Researcher: The target is a cupin type-2 domain-containing protein from Pseudomonadota: MAESLSKSTASAGDAATDASPTKFSHVRPQDTAFVDQGLRDFFLYRDLGIAEATGGKLLVQLVKANQPPEQGTGWHRHEAQFHVVLMLKGWARFMYEDKETLVATGDCVHQRPGITHFLFDYSPDMEYLEIVGPADFGTVGVEGPCAVPAVTPWPADRDAA

The starting design is an 86-residue minibinder: MEEKVTILRVKYQLFFIDGKQVIKVSIRFKDENGEEGELRQDLQEARKQLKEIARKKSVEKILGKKFKVVKKDGKYVFSSSNPEKN

Predicted structure:
Amino acid sequence: MAESLSKSTASAGDAATDASPTKFSHVRPQDTAFVDQGLRDFFLYRDLGIAEATGGKLLVQLVKANQPPEQGTGWHRHEAQFHVVLMLKGWARFMYEDKETLVATGDCVHQRPGITHFLFDYSPDMEYLEIVGPADFGTVGVEGPCAVPAVTPWPADRDAA
Amino acid sequence: MEEKVTILRVKYQLFFIDGKQVIKVSIRFKDENGEEGELRQDLQEARKQLKEIARKKSVEKILGKKFKVVKKDGKYVFSSSNPEKN
Repeated sequence: MAESLSKSTASAGDAATDASPTKFSHVRPQDTAFVDQGLRDFFLYRDLGIAEATGGKLLVQLVKANQPPEQGTGWHRHEAQFHVVLMLKGWARFMYEDKETLVATGDCVHQRPGITHFLFDYSPDMEYLEIVGPADFGTVGVEGPCAVPAVTPWPADRDAA
Repeated sequence: MEEKVTILRVKYQLFFIDGKQVIKVSIRFKDENGEEGELRQDLQEARKQLKEIARKKSVEKILGKKFKVVKKDGKYVFSSSNPEKN
């Protein structure tokens, strides 16, 4: 019943008539699903309702492996003010500029604005939380500074499909 | 009139419209005189067109490649007579 109550402060509402207000949200696992129509076709994406609740200030979603890492994301950068990755399961190997970084379960990465990176390898059970601000951020393919290391073959029986 | 161009930049834009994530792609290019232009499309439509004219599945793989574009109603689109089918 908490969702049926609107918070109303007349002074805040008047002062913010042209602003995009934020609202309370509570999203449970059964309220959403992983879908395959996101930015990368080898990942599944599960929206957690924050972009709608914040009027576009933040995108918060789960990202998980769907297909083996053949070519990965390619070299790219994001046009975002904030980009946070928290690894929940498995691992991923990134190039950040010319340095390889293994992002393992429990690791948290802040991908600073404009950092050139390449997610090139990941485990079959990889799943991370992604927080990006604003929710309508851009993603730009670029040429990279170096070659990318070889990927890790998945086991014969795939777990992520 | 078709123009020969080299792809300079591929950019994805994510939008949140009516509870749905919508992804657009913007492709910046330069012509033979060095003048720049931009082509914008839905990501899924861009993937379909590029698969047909360049046999590419990934839009970002066109960076640095040559294509032909034509201007229709003030907007650039890829030409169906594109010679860069590889």

What does the site look like?

Modeller: The binder's first strand pairs with the target's Phe137 to Gly141 stretch through backbone hydrogen bonds. Nearby lie the target loop carrying Leu39 and Arg40, and the acidic Glu79. Every structure and outcome here is a computer prediction, and none is measured.

Researcher: Explain what Leu14Asn/Arg47Met does to binding.

Modeller: It greatly enhances predicted binding, and both mutations enter the baseline, the best design so far. On the first strand, Asn14 keeps leucine's contacts with target Asp136 and Phe137. In the helix, Met47 gives up arginine's hydrogen bond to the target's Leu39 backbone. The pose shifts, and binder Glu60 trades target Arg40 for Trp75. That repositioning may help, but neither mutation can be credited alone.

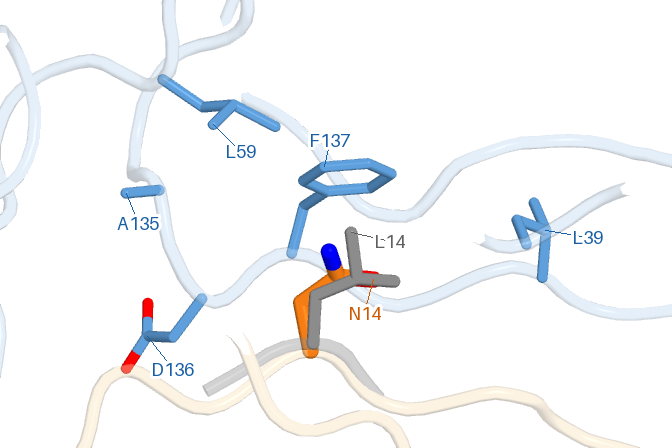
Leu14Asn beside target Asp136 and Phe137, with the old side chain gray, the new one orange and target residues blue. Each close-up shows one of several predicted models, with close polar atoms joined by dashes; only those that persist from model to model count as bonds in the text.

Researcher: What would you expect from Gln13Val/Asp18Asn?

Modeller: Probably much weaker binding, so the baseline stays. Gln13 hydrogen-bonds to the backbone of target Asp136 and Phe137, which valine's nonpolar side chain cannot do. Loop position 18 has no steady contact either way, making the lost bonds the likelier cause.

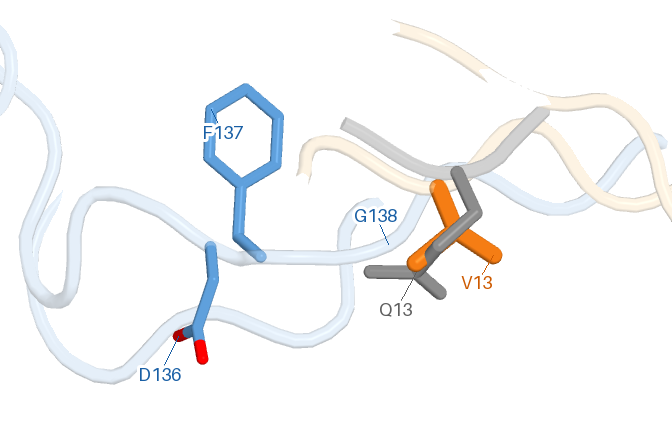
Gln13Val with target Asp136, Phe137 and Gly138.

Researcher: Could Lys11Leu/Asn14Glu cost the binder some grip?

Modeller: Yes, the predicted grip loosens sharply, and the pair is dropped. Leu11 still lies against target Val140 but forfeits lysine's salt bridge to Glu79. Glu14 keeps asparagine's contacts while placing a negative charge beside target Asp136. Either could hurt.

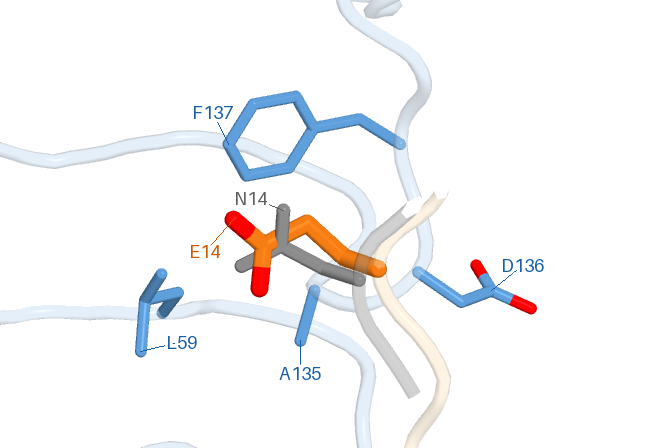
Asn14Glu near target Ala135, Asp136 and Phe137.

Researcher: What does Val59Ala/Leu63Phe do?

Modeller: It leaves predicted binding about unchanged, and is not kept. In this binder loop, valine and alanine both only graze the target. Phe63 extends leucine's contact with target Val142 to Gly141 and Glu143, with no evident net benefit.

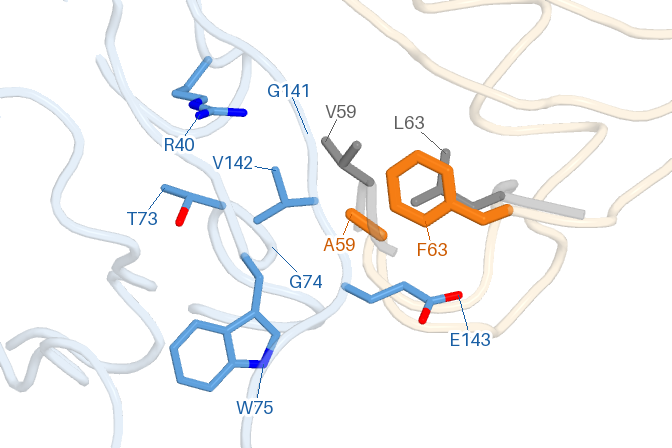
Val59Ala/Leu63Phe with target Thr73, Gly74 and Gly141 to Glu143.

Researcher: What would you expect of Asn14Val?

Modeller: Probably far weaker binding, so Asn14 stays. Asparagine rests against target Asp136 and Phe137, whereas the valine variant has no reliable pose. Valine usually suits strands. Its branching may fit poorly here, but there are no trustworthy contacts to confirm that.

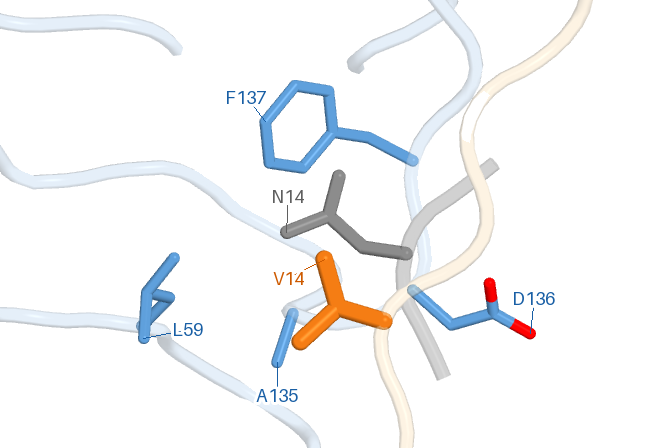
Asn14Val near target Leu59, Asp136 and Phe137.

Researcher: Could Tyr12Asp/Arg28Lys loosen the grip?

Modeller: Yes, considerably in the prediction, so both are discarded. Asp12 keeps the backbone bond to target Thr139 and touches Leu39, but loses tyrosine's packing against Thr139. A short acid plausibly covers this patch poorly. Position 28, on the second strand, makes no steady contact.

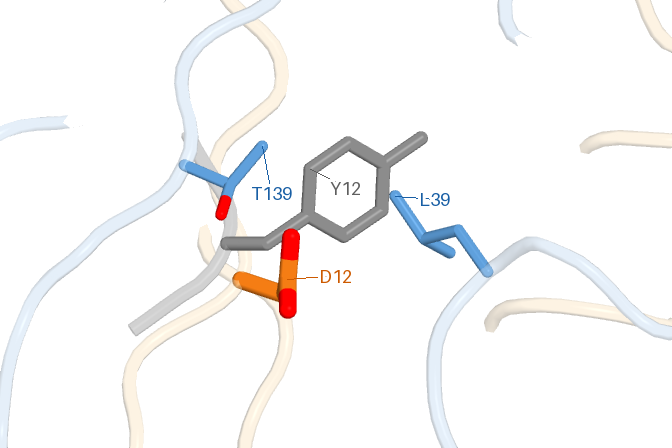
Tyr12Asp with target Leu39 and Thr139.

Researcher: Explain the effect of Tyr12Lys.

Modeller: It enhances predicted binding and becomes the baseline. Lysine also loses the packing on target Thr139, but keeps the backbone bond, lies along Leu39 and hydrogen-bonds to that residue's backbone. Its long chain and amine seem to outweigh the like charge of target Arg40. Binder Lys57 also gains a salt bridge to target Glu70.

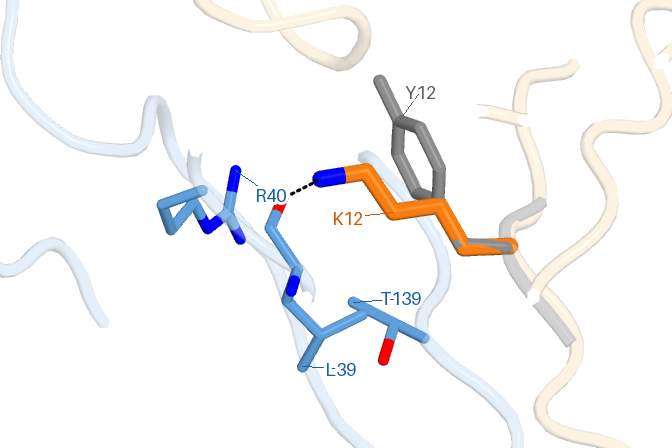
Tyr12Lys with target Leu39, Arg40 and Thr139.

Researcher: How would Arg55Glu/Leu63His affect binding strength?

Modeller: Probably weaken it greatly, so neither is kept. These loop residues lose their respective holds on target Gln71 and on Val142 and Glu143. Binder Val10's backbone bond to target Gly141 also disappears. Polar histidine may suit Val142 poorly, though the charge reversal could matter as much.

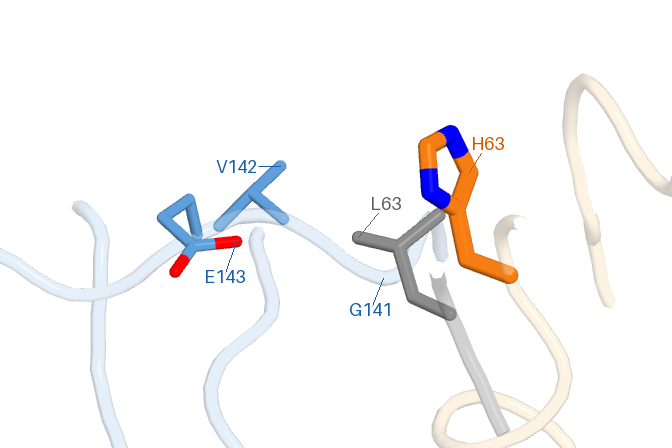
Leu63His with target Gly141, Val142 and Glu143.

Researcher: Could Lys12Tyr/Val59Phe cost some grip?

Modeller: Yes, the modelled grip loosens, and Lys12 stays. Tyrosine regains packing on target Thr139 but surrenders the bond to Leu39. Phe59 reaches target Gly141, where valine has no steady contact, yet the pair still loses. Their effects cannot be separated in this step.

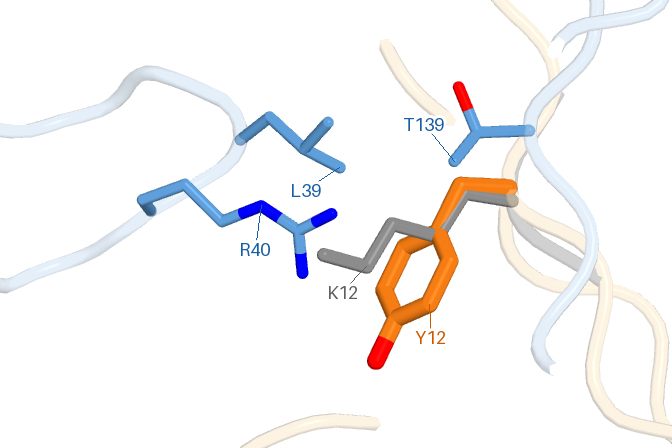
Lys12Tyr with target Leu39, Arg40 and Thr139.

Researcher: What does Arg9Lys/Asn14Val do?

Modeller: It severely impairs predicted binding and is dropped. In this baseline, Arg9 on the first strand forms a salt bridge with target Glu79, while Asn14 contacts Asp136 and Phe137. The variant has no dependable pose. Val14 already does that alone, so we learn little about Lys9.

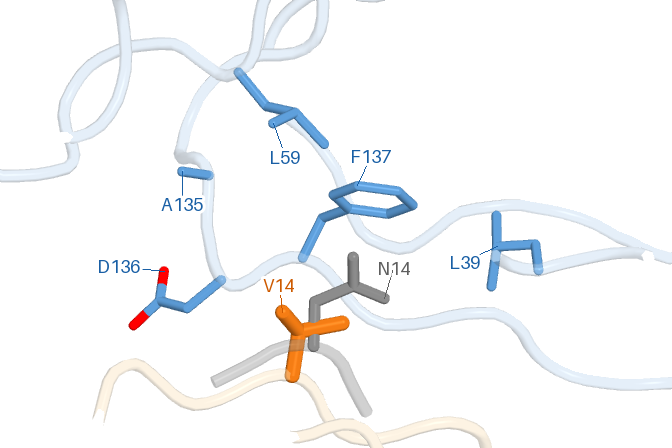
Asn14Val laid onto the earlier design's pose, near target Asp136 and Phe137.

Researcher: What would you expect from Lys12Tyr/Phe67Tyr?

Modeller: Probably stronger binding, and both join the baseline. Tyr12 again swaps the bond to target Leu39 for packing on Thr139, and binder Ser58 now meets target Phe118. Only Tyr67 distinguishes this design from the baseline that Lys12 beat, so it appears responsible. Neither residue at 67, on the fourth strand, steadily touches the target, so the effect is presumably indirect.

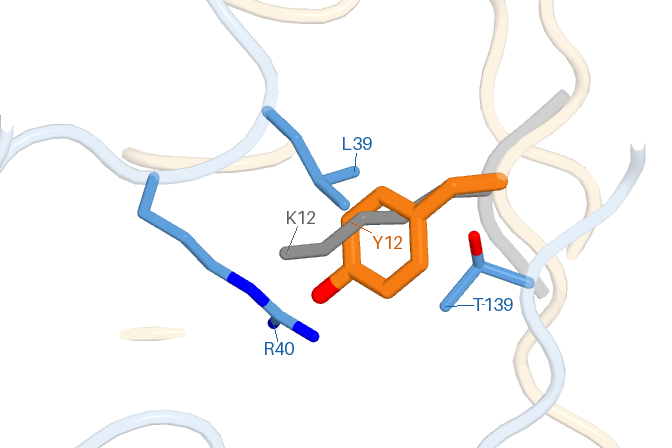
Lys12Tyr beside target Leu39, Arg40 and Thr139.

Researcher: Could Ile23Asn loosen the grip?

Modeller: No, the predicted grip stays about as before, and Ile23 remains. Asparagine loses isoleucine's packing from the second strand onto target Gly38 and Leu39. The pose shifts and binder Leu43 reaches Leu39, which may compensate.

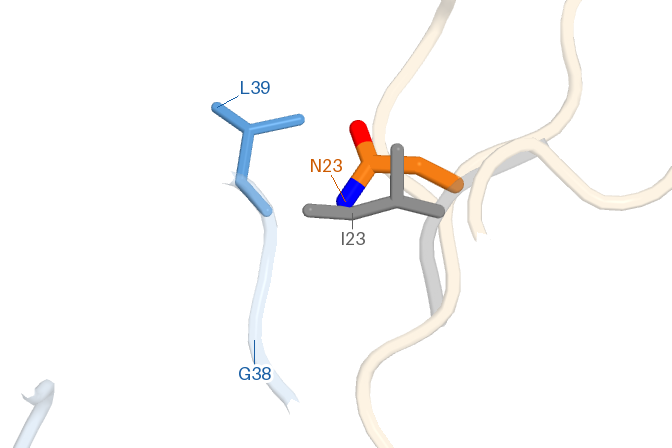
Ile23Asn with target Gly38 and Leu39.

Researcher: Explain what Tyr12Gly/Asn14Leu does.

Modeller: It badly impairs predicted binding, so the baseline holds. Glycine keeps the backbone bond to target Thr139 but has no side chain to cover Leu39, and probably makes the strand floppier. Leu14 touches target Asp136 but loses both the packing and the backbone bond with Phe137. Both may contribute.

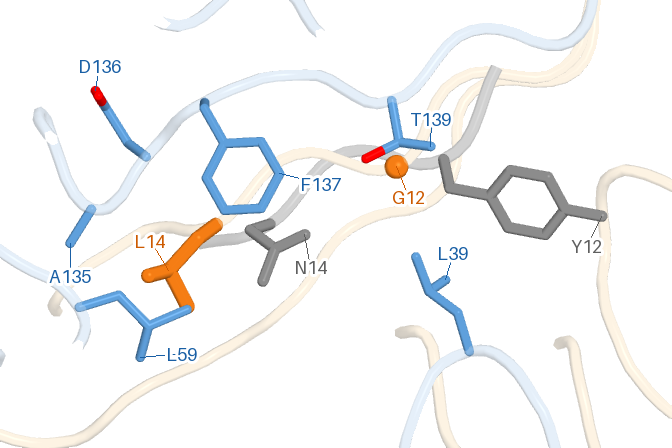
Tyr12Gly/Asn14Leu with target Leu39, Asp136, Phe137 and Thr139.

Researcher: What would Leu63Ile do to binding strength, if anything?

Modeller: Probably next to nothing, so Leu63 stays. The contact moves from target Val142 to Gly141, suggesting that this loop position tolerates different hydrophobic shapes.

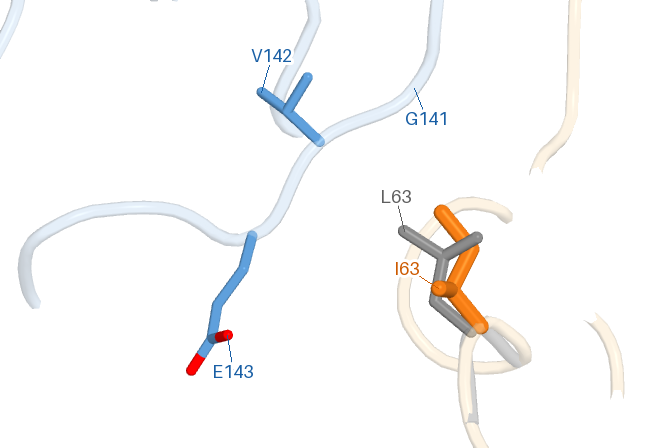
Leu63Ile with target Gly141, Val142 and Glu143.

Researcher: Could Arg40Asn/Gln44His cost any grip?

Modeller: Yes, the computed grip loosens, and both are dropped. Binder position 40, on the third strand, has no steady contact before or after. In the helix, Gln44 only brushes target Gln37, while histidine packs against it and bonds to the Gln37 and Gly38 backbone. Some contacts elsewhere go and others appear, leaving no clear explanation.

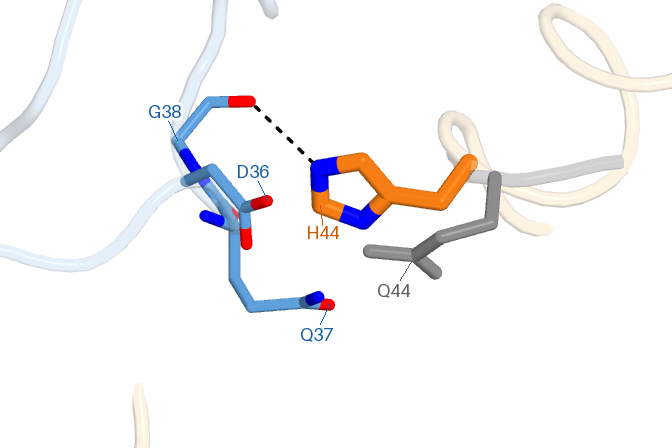
Gln44His with target Asp36, Gln37 and Gly38.

Researcher: What does Arg9Phe/Glu60Tyr do?

Modeller: It strongly impairs predicted binding and is not kept. Phe9 lies against target Val140, as arginine does. In the loop, Glu60 touches target Gly74, Trp75, Gly141 and Val142 and bonds to the Trp75 backbone, but tyrosine retains only Gly141 as the pose shifts. That loss is the likelier cause, though it is not isolated.

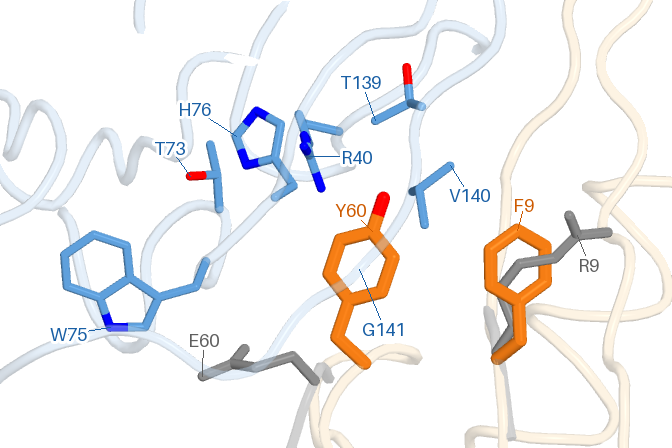
Arg9Phe/Glu60Tyr with target Trp75, Val140 and Gly141.

Researcher: What would you expect of Phe15Leu?

Modeller: Probably little change in binding, so Phe15 stays. Both side chains on this first-strand position only skim target Asp136, so the ring seems dispensable.

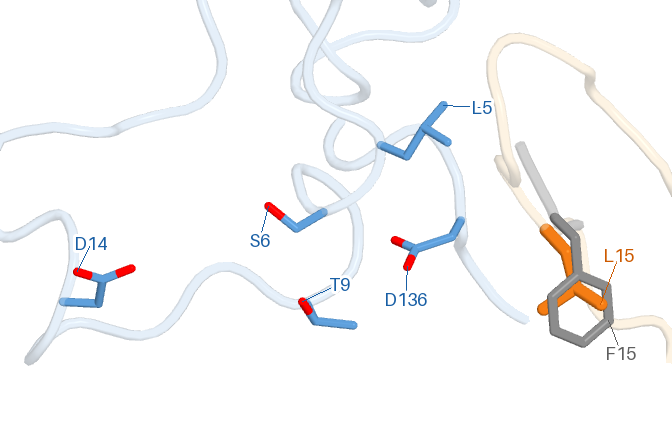
Phe15Leu near target Asp136.

Researcher: Which design comes out best?

Modeller: The one carrying Leu14Asn/Arg47Met/Phe67Tyr, predicted to bind far better than the start, with a confidently modelled interface: MEEKVTILRVKYQNFFIDGKQVIKVSIRFKDENGEEGELRQDLQEAMKQLKEIARKKSVEKILGKKYKVVKKDGKYVFSSSNPEKN

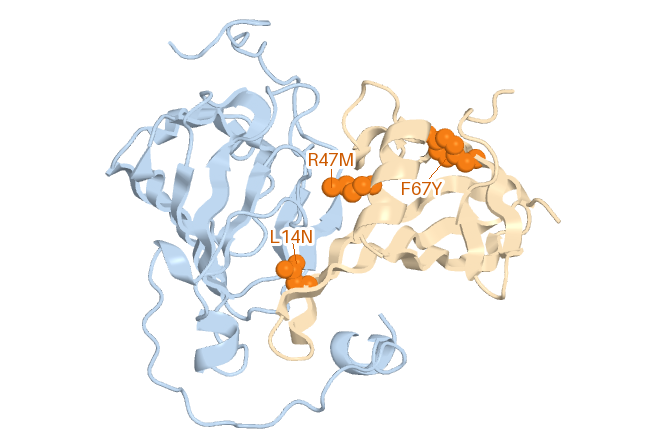
The final complex, with the target pale blue, the binder pale orange and side chains that differ from the start as orange spheres.

Researcher: What does this target want from a binder?

Modeller: The predictions favor a strand whose positions 10, 12 and 14 pair with the backbone of target Gly141, Thr139 and Phe137. Along it, they favor Lys11 facing target Glu79, a long side chain such as tyrosine or lysine at 12 covering Leu39, a hydrogen-bond donor like Gln13, and asparagine at 14.

Beyond the strand, they favor Glu60 against target Trp75, a hydrophobic residue at 63 near Val142, and Tyr67 away from the interface. The best design also sets Phe16 against target Ala51 and Glu52, Met47 against Arg40 and Asp41, and Lys51 in a salt bridge with Asp41.

The clearest thing to avoid is valine at 14. Glycine or aspartate at 12, and removing the polar side chains at 11 or 13, also look unfavorable, though each comes with a second mutation. Extra contacts alone do not guarantee better predicted binding.